Mutating a minibinder against an actinomycete cupin

The target is a cupin domain-containing protein from Actinomycetes.

Target sequence: MEILPEGNKDYVYGGRFTGTVQLEMIIEAATESLADVPNLGAVDVARIHHKDGAVTHWHTHPGGQILTLAAGVGRVGSDEGTTTGILPGTVIRTEPNERHWHGADEGSDCVWHSVVWGVTDWSDDNPLEGK

Starting binder sequence: SFRLSRNAEEKIDYLYEAIREGKRAGGPKAEAYNILENIAQKIIRRRRRAEAEGKVARVSKKELEVILRQLRKVDPDATEEDVEEFIRILGVPV

Predicted starting complex, target first:
């Protein structure tokens, strides 16, 4: 059993988020685990700090994602639609390879706790543009 | 040093642009580009963590092997020099 410390809050390159988002990696899959496809043994655990309505771009995870809202007000989206006004304690599960996005509700900050299985496939699609 | 920091970001942006173009092409190369994108993010975070602690980030021999394998899926002629350039662009000494 191991009690893990806080991680560094880091910006992400490559068009993965809108606005100000910091990724605090708590458990980070080893690089070696990414190379074998399917890479479902690659597990990341992170706290995702969103400011002022910032959200992820559309993306998928081969093994899915579990999100728990820890603070603030959240929003999420899938091909089925958008849910806003999400309050702390809410748990979201995305299915393997389900196209989705998540973040803070309009004008809000939030913190998501995230567990992801597999190597994330990010798109350039900003869910807040072209609406 | 601000000028140097700007140049480093430009090189990283160029690398990501190339990776994104490769992903859009689809097929087995797209998967390798996606893995390379995720490795790049891991290395950037590792570098930033090390710098915050007054240390220099490192990339292990096993990690270099993984990167070379993915680069060779994209370009069969890729060499260890290409791996070193990939690492150098991300701001880690080889």
């Amino acid at each position: 059993m191991e009690i893990l410390p806080e991680g560094n809050k880091d910006y992400v390159y490559g068009g993965r988020f809108t606005g100000t988002v910091q990724l605090e990696m708590i458990i980070e899959a080893a690089t070696e685990s990414l190379a074998d496809v399917p890479n479902l043994g690659a597990v990341d655990v992170a706290r995702i700090h969103h400011k002022d309505g910032a959200v992820t771009h559309w993306h998928t995870h081969p093994g899915g994602q579990i999100l728990t809202l820890a603070a603030g007000v959240g929003r999420v989206g899938s091909d089925e639609g958008t849910t806003t006004g999400i309050l702390p304690g809410t748990v979201i599960r995305t299915e393997p390879n389900e196209r989705h996005w998540h973040g803070a509700d309009e004008g809000s900050d939030c913190v998501w706790h995230s567990v992801v299985w597999g190597v994330t496939d990010w798109s350039d699609d900003n869910p807040l543009e072209g609406k | 040093s601000f000028r140097l920091s700007r140049n480093a970001e430009e090189k990283i942006d160029y690398l990501y642009e190339a990776i994104r173009e490769g992903k859009r092409a689809g097929g087995p190369k797209a998967e390798a580009y996606n893995i390379l994108e995720n490795i790049a993010q891991k290395i950037i975070r590792r570098r930033r963590r090390a710098e915050a602690e007054g240390k220099v980030a490192r990339v292990s021999k096993k990690e270099l092997e993984v990167i070379l394998r993915q680069l060779r899926k994209v370009d069969p002629d890729a060499t260890e020099e290409d791996v070193e350039e990939f690492i150098r662009i991300l701001g880690v000494p080889v």

All structures here are predicted, and every verdict on binding comes from scoring their interfaces, not from measurement.

The first variant is K23E+K42F+R49T. On binder helix 1, Lys23 forms a salt bridge with target Asp121 and a hydrogen bond to the Trp122 backbone. On helix 2, Lys42 pairs with target Glu28, bonds to the Ala29 backbone and rests on Thr31 and Leu34, while Arg49 touches target Asn8. The variant is predicted to destabilize the complex greatly, and no reliable pose emerges. Removing positive charges and adding a negative one probably suits this acidic surface poorly.

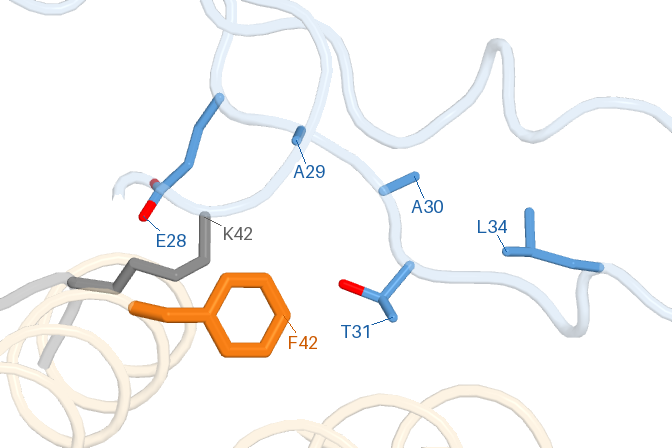
K42F beside target Glu28, Ala29, Thr31 and Leu34, with the old side chain gray, the new one orange and target residues blue. Only one of the repeated predictions is pictured each time, with dashes for its possible hydrogen bonds; the text counts only contacts that most of the models share.

I35A+I39V+Q41E alters helix 2. Ile35 packs against target Leu34 and Ile39 against target Thr31, while Gln41 lies on target Tyr13 and Arg16 and bonds to the Tyr13 backbone. This variant is inferior by the score. Glu41 gains a salt bridge to target Arg16 but leaves Tyr13, Val39 keeps its contact, and Ala35 hardly reaches its partner. Reduced nonpolar packing may outweigh the new charge pair.

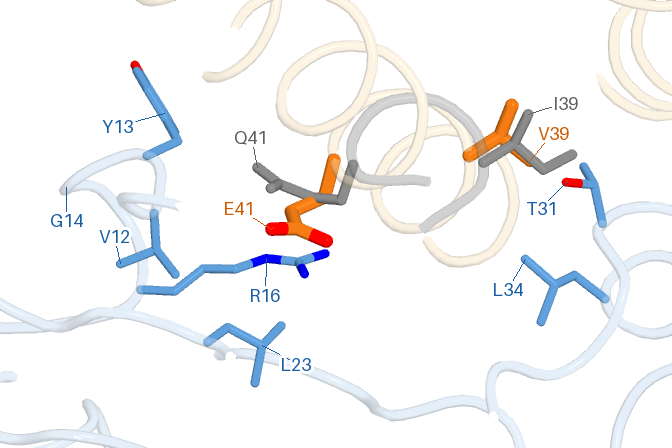
Q41E and I39V with target Tyr13, Arg16, Thr31 and Leu34.

E9F+Y16Q+R20Y changes helix 1. Glu9 grazes target Tyr13, Tyr16 covers target Tyr13 and Gly14, and Arg20 bonds to the target's Gly14 backbone and pairs with Asp124, close to Arg16. The variant comes out far behind in the prediction, without a dependable pose. Losing arginine's polar contacts or making position 16 polar could each contribute.

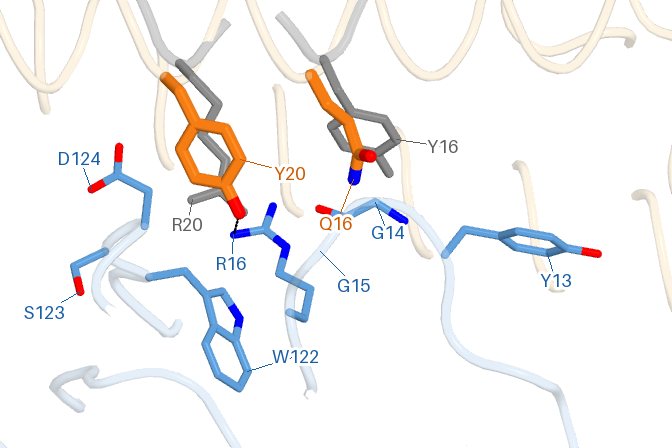
R20Y and Y16Q near target Tyr13, Gly14, Arg16 and Asp124.

I39R replaces only the helix 2 isoleucine that packs on target Thr31. It is predicted to destabilize the complex severely, leaving the binder's placement uncertain. A long, charged side chain probably cannot fit where a compact nonpolar one meets the target's helix.

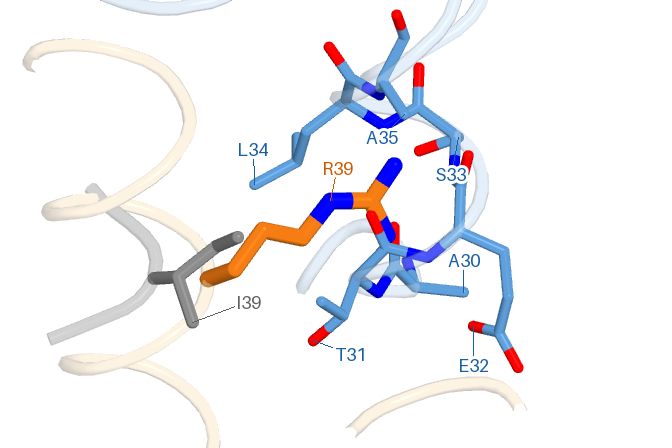
I39R laid onto the earlier design's pose, near target Thr31, Glu32 and Leu34.

N34V replaces a helix 2 asparagine that bonds to the target's Thr120 backbone and packs on Asp121. The score is essentially unchanged. Valine keeps the packing without the hydrogen bond, and binder Glu37 now touches target Trp122. The bond appears dispensable, but the starting design remains the current lead.

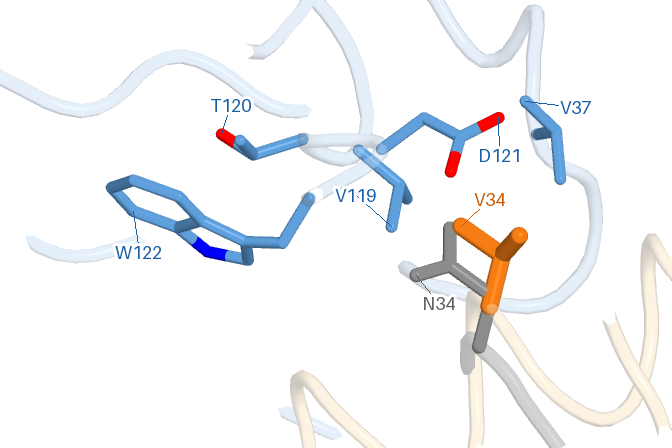
N34V beside target Thr120, Asp121 and Trp122.

In E37L+Q41R+R47N, all on helix 2, Glu37 gives up a salt bridge with target Arg16, and Gln41 its contacts with target Tyr13 and Arg16. Arg47 has no consistent partner. The variant is far inferior by the score and yields no trustworthy pose. Removing the countercharge to target Arg16 while placing another arginine beside it plausibly causes repulsion.

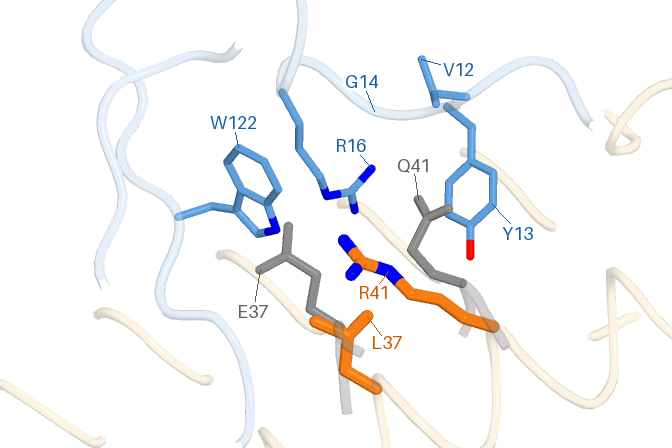
Q41R and E37L around target Tyr13 and Arg16.

Y16L+K42R+Q70L spans all three helices. Tyr16 covers target Tyr13 and Gly14, Lys42 pairs with target Glu28 beside Thr31 and Leu34, and Gln70 on helix 3 only brushes target Ala35. The variant is predicted to stabilize the complex and becomes the current lead, carrying all three mutations forward. Leu16 still packs on target Tyr13, and Leu70 settles against target Ala35. Arg42 leaves target Thr31 but bridges both Glu28 and Asp44, as its broad guanidinium group allows. Binder Arg20 loses its salt bridge to target Asp124. The added charge pair and nonpolar packing may both help, but their effects cannot be separated.

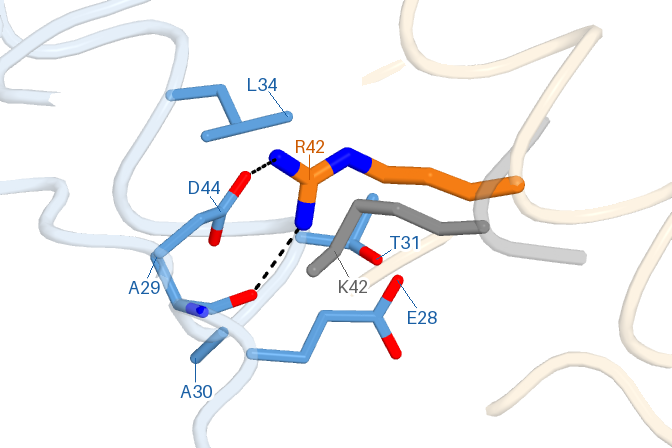
K42R among target Glu28, Ala29, Leu34 and Asp44.

R46A trims a helix 2 arginine that makes only glancing contact with target Thr31. It comes out behind the current lead in the prediction. Alanine has no steady partner, and binder Arg42 gains a hydrogen bond to target Thr31. The contacts do not explain the decline, although the positive charge may have helped at a distance.

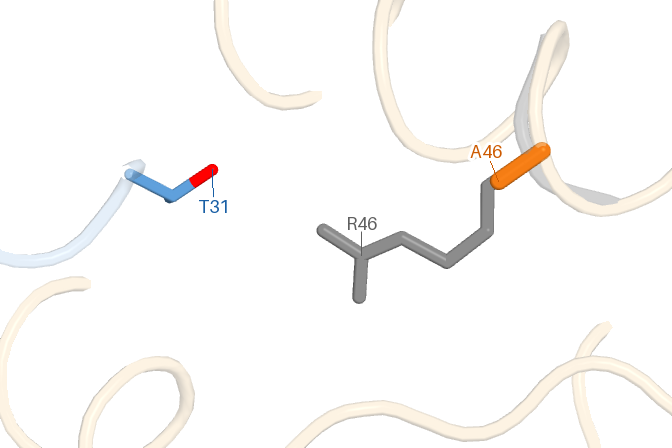
R46A near target Thr31.

N34G+E37D+E63M alters the helix 2 residues that meet target Thr120, Asp121 and Arg16, plus Glu63 on helix 3, which bonds to and packs on target Thr31. The prediction puts it far behind. Asp37 keeps the salt bridge and Met63 the packing, but Gly34 merely grazes target Val119, and binder Ile39 shifts from target Thr31 to Leu34. Glycine removes packing and tends to loosen helices, making it a plausible but unproven cause.

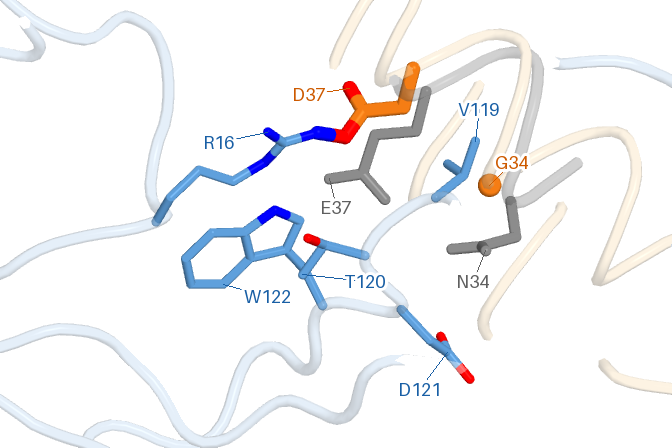
N34G and E37D near target Arg16, Val119, Thr120 and Asp121.

N34H+I39H+E63Y puts rings in place of Asn34, which meets target Thr120 and Asp121, and of Ile39 and Glu63, which both touch target Thr31. A large destabilization of the complex is predicted, with no convincing pose. Crowding around target Thr31 would fit the I39R result, though any of these mutations could contribute.

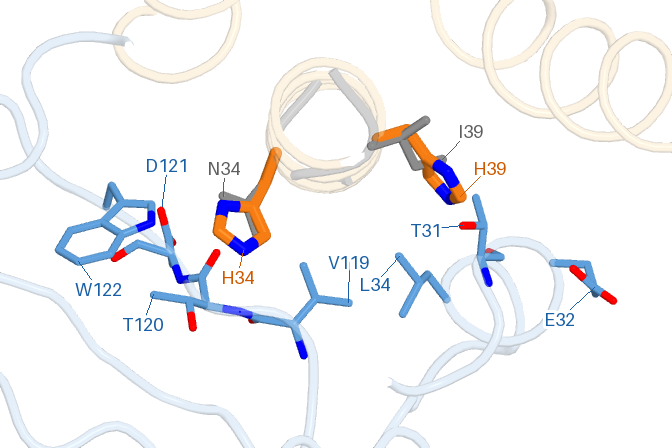
N34H and I39H laid onto the earlier design's pose, near target Thr31, Leu34, Thr120 and Asp121.

D13E lengthens a helix 1 aspartate that hydrogen-bonds to target Tyr13. It comes out level with the current lead. Glu13 packs on the tyrosine instead, and binder Glu9 supplies a hydrogen bond to it, which may compensate.

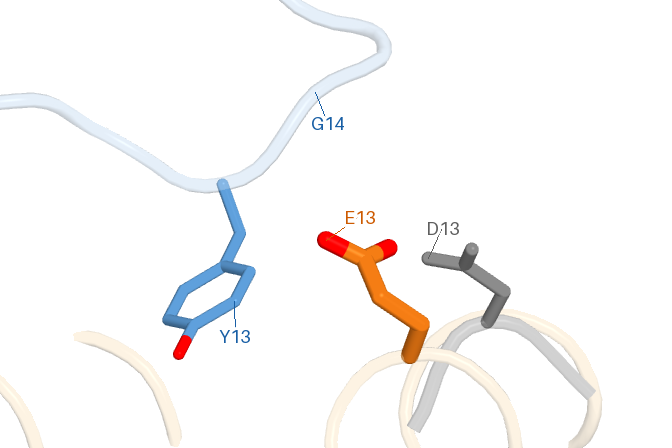
D13E beside target Tyr13 and Gly14.

E31M replaces a helix 2 glutamate resting on target Val37. The score hardly moves. Methionine only skims that valine, so its nonpolar character probably has little to work with here.

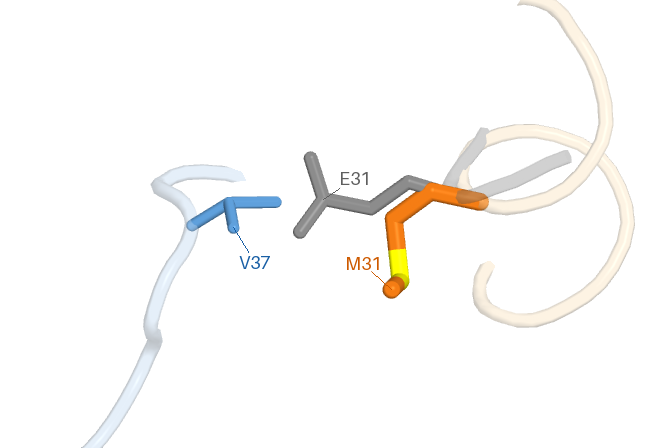
E31M next to target Val37.

E31A+I35L+R69W changes the same glutamate, along with Ile35, which in the current lead packs on target Leu34 and Val119. On helix 3, Arg69 lightly touches target Glu32, Ala35 and Asp36. By the score, the variant is greatly inferior. Ala31 loses contact, Leu35 keeps both partners, and Trp69 packs on target Ala35 while binder Leu70 loses that contact. The bulky tryptophan may displace the leucine, though no variant tests it alone.

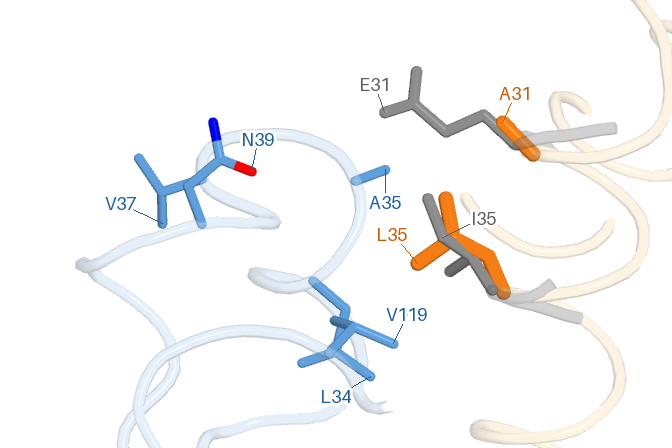
I35L and E31A near target Leu34, Val37 and Val119.

K23A removes the helix 1 lysine that pairs with target Asp121 and bonds to the Trp122 backbone, close to Arg16. Predicted stability stays about the same. Alanine makes no lasting contact, so the lost attraction may be offset by less repulsion from target Arg16. Losing these lysine contacts alone therefore seems insufficient to explain the first variant's result.

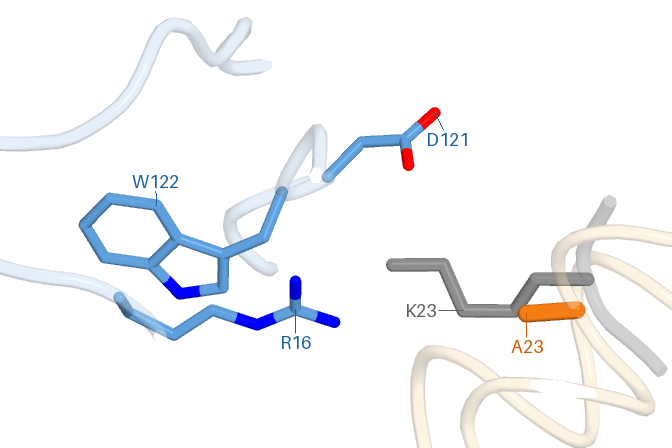
K23A near target Arg16, Asp121 and Trp122.

E63K reverses the charge of the helix 3 residue that bonds to and packs on target Thr31. The prediction is roughly a tie. Lysine retains only the packing, while binder Arg46 gains a salt bridge to target Glu28. Neither the hydrogen bond nor the negative charge seems essential.

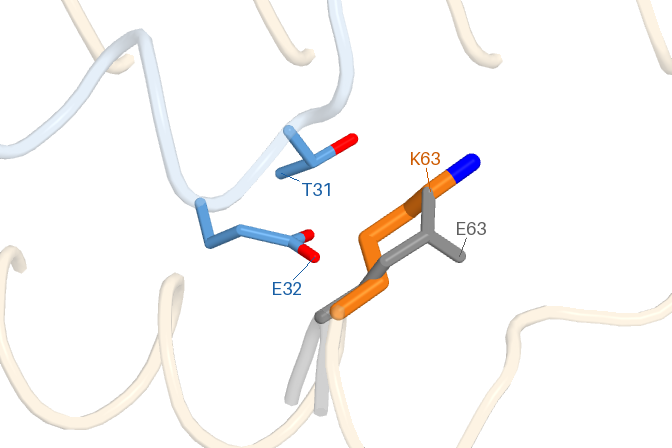
E63K beside target Thr31 and Glu32.

D13I+R45Y+R69F replaces Asp13, bonded to target Tyr13, and Arg69, which grazes the target around Ala35. It also replaces Arg45 on helix 2, which pairs with target Glu28 and packs on Asp10 and Leu23. The variant scores on a par with the current lead and is not kept. Ile13 packs on target Tyr13, Phe69 barely reaches target Ala35, and Tyr45 bonds to the target backbone at Asn8 and Met25 while packing on Asp10 and Met25. These contacts may balance the salt bridges that both positions 42 and 45 lose with target Glu28.

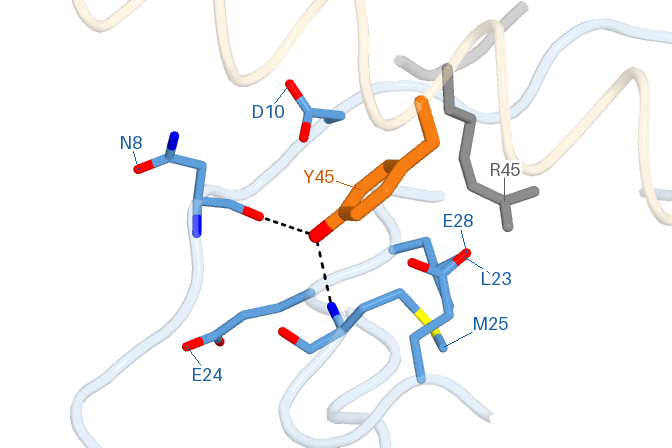
R45Y among target Asn8, Asp10, Met25 and Glu28.

R24S+E37R+L70I changes a residue on each helix. Arg24 pairs with target Asp124, Glu37 pairs with target Arg16, and Leu70 packs on target Ala35. The variant falls far behind in the prediction, and its pose cannot be established with confidence. Giving up both salt bridges and setting a positive charge against target Arg16 is a likely explanation.

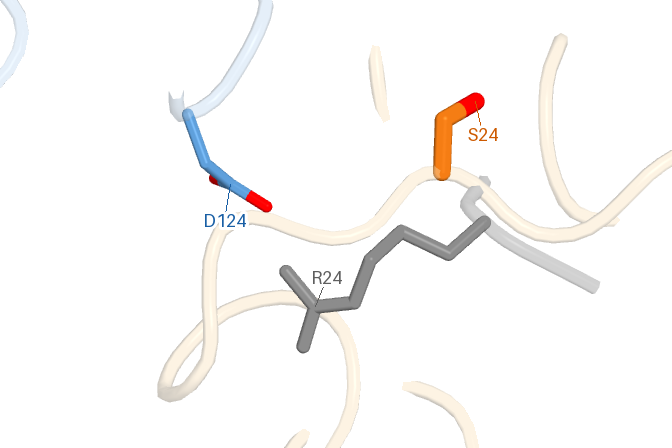
R24S laid onto the earlier design's pose, near target Asp124.

Q41M replaces the helix 2 glutamine that bonds to the target's Tyr13 backbone. It is superior by the score and becomes the current lead. Methionine gives up that bond and packs on target Arg16. A flexible, uncharged side chain probably suits the hydrocarbon portion of the arginine, consistent with the poorer variants that carried glutamate or arginine here.

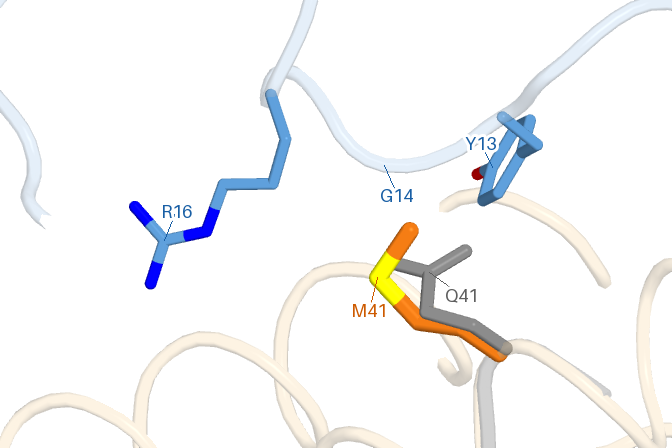
Q41M beside target Tyr13, Gly14 and Arg16.

The best design overall is Y16L+K42R+Q70L+Q41M, which comes out far ahead of the start and has a confidently predicted interface.

Final binder sequence: SFRLSRNAEEKIDYLLEAIREGKRAGGPKAEAYNILENIAMRIIRRRRRAEAEGKVARVSKKELEVILRLLRKVDPDATEEDVEEFIRILGVPV

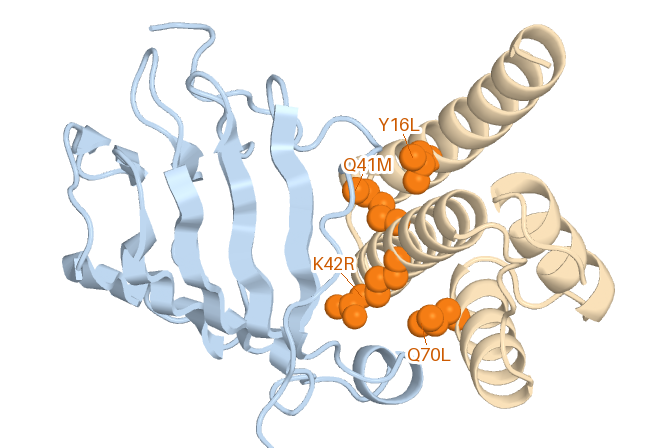
The whole final complex, with the target pale blue, the binder pale orange and side chains that differ from the start as orange spheres.

For this target, the predictions favor a binder built around helix 2, with a compact nonpolar residue at position 39 against target Thr31 and methionine at 41 against target Arg16. These positions have the clearest support from single mutations, along with Arg46, whose benefit is unexplained. Evidence from combined mutations also favors Ile35 against target Leu34, Glu37 paired with target Arg16, and Arg42 between target Glu28 and Asp44. On the flanking helices, it favors Leu16 on target Tyr13, Leu70 on target Ala35, and arginines at 20 and 24 near target Gly14 and Asp124.

Binder positions 13, 23, 31, 34 and 63 each tolerate at least one substitution, so not every modelled hydrogen bond or salt bridge needs preserving. The predictions argue against arginine at 39 and, less directly, against rings crowding target Thr31, glycine at 34, tryptophan at 69, and positive charge at 37 or 41 facing target Arg16.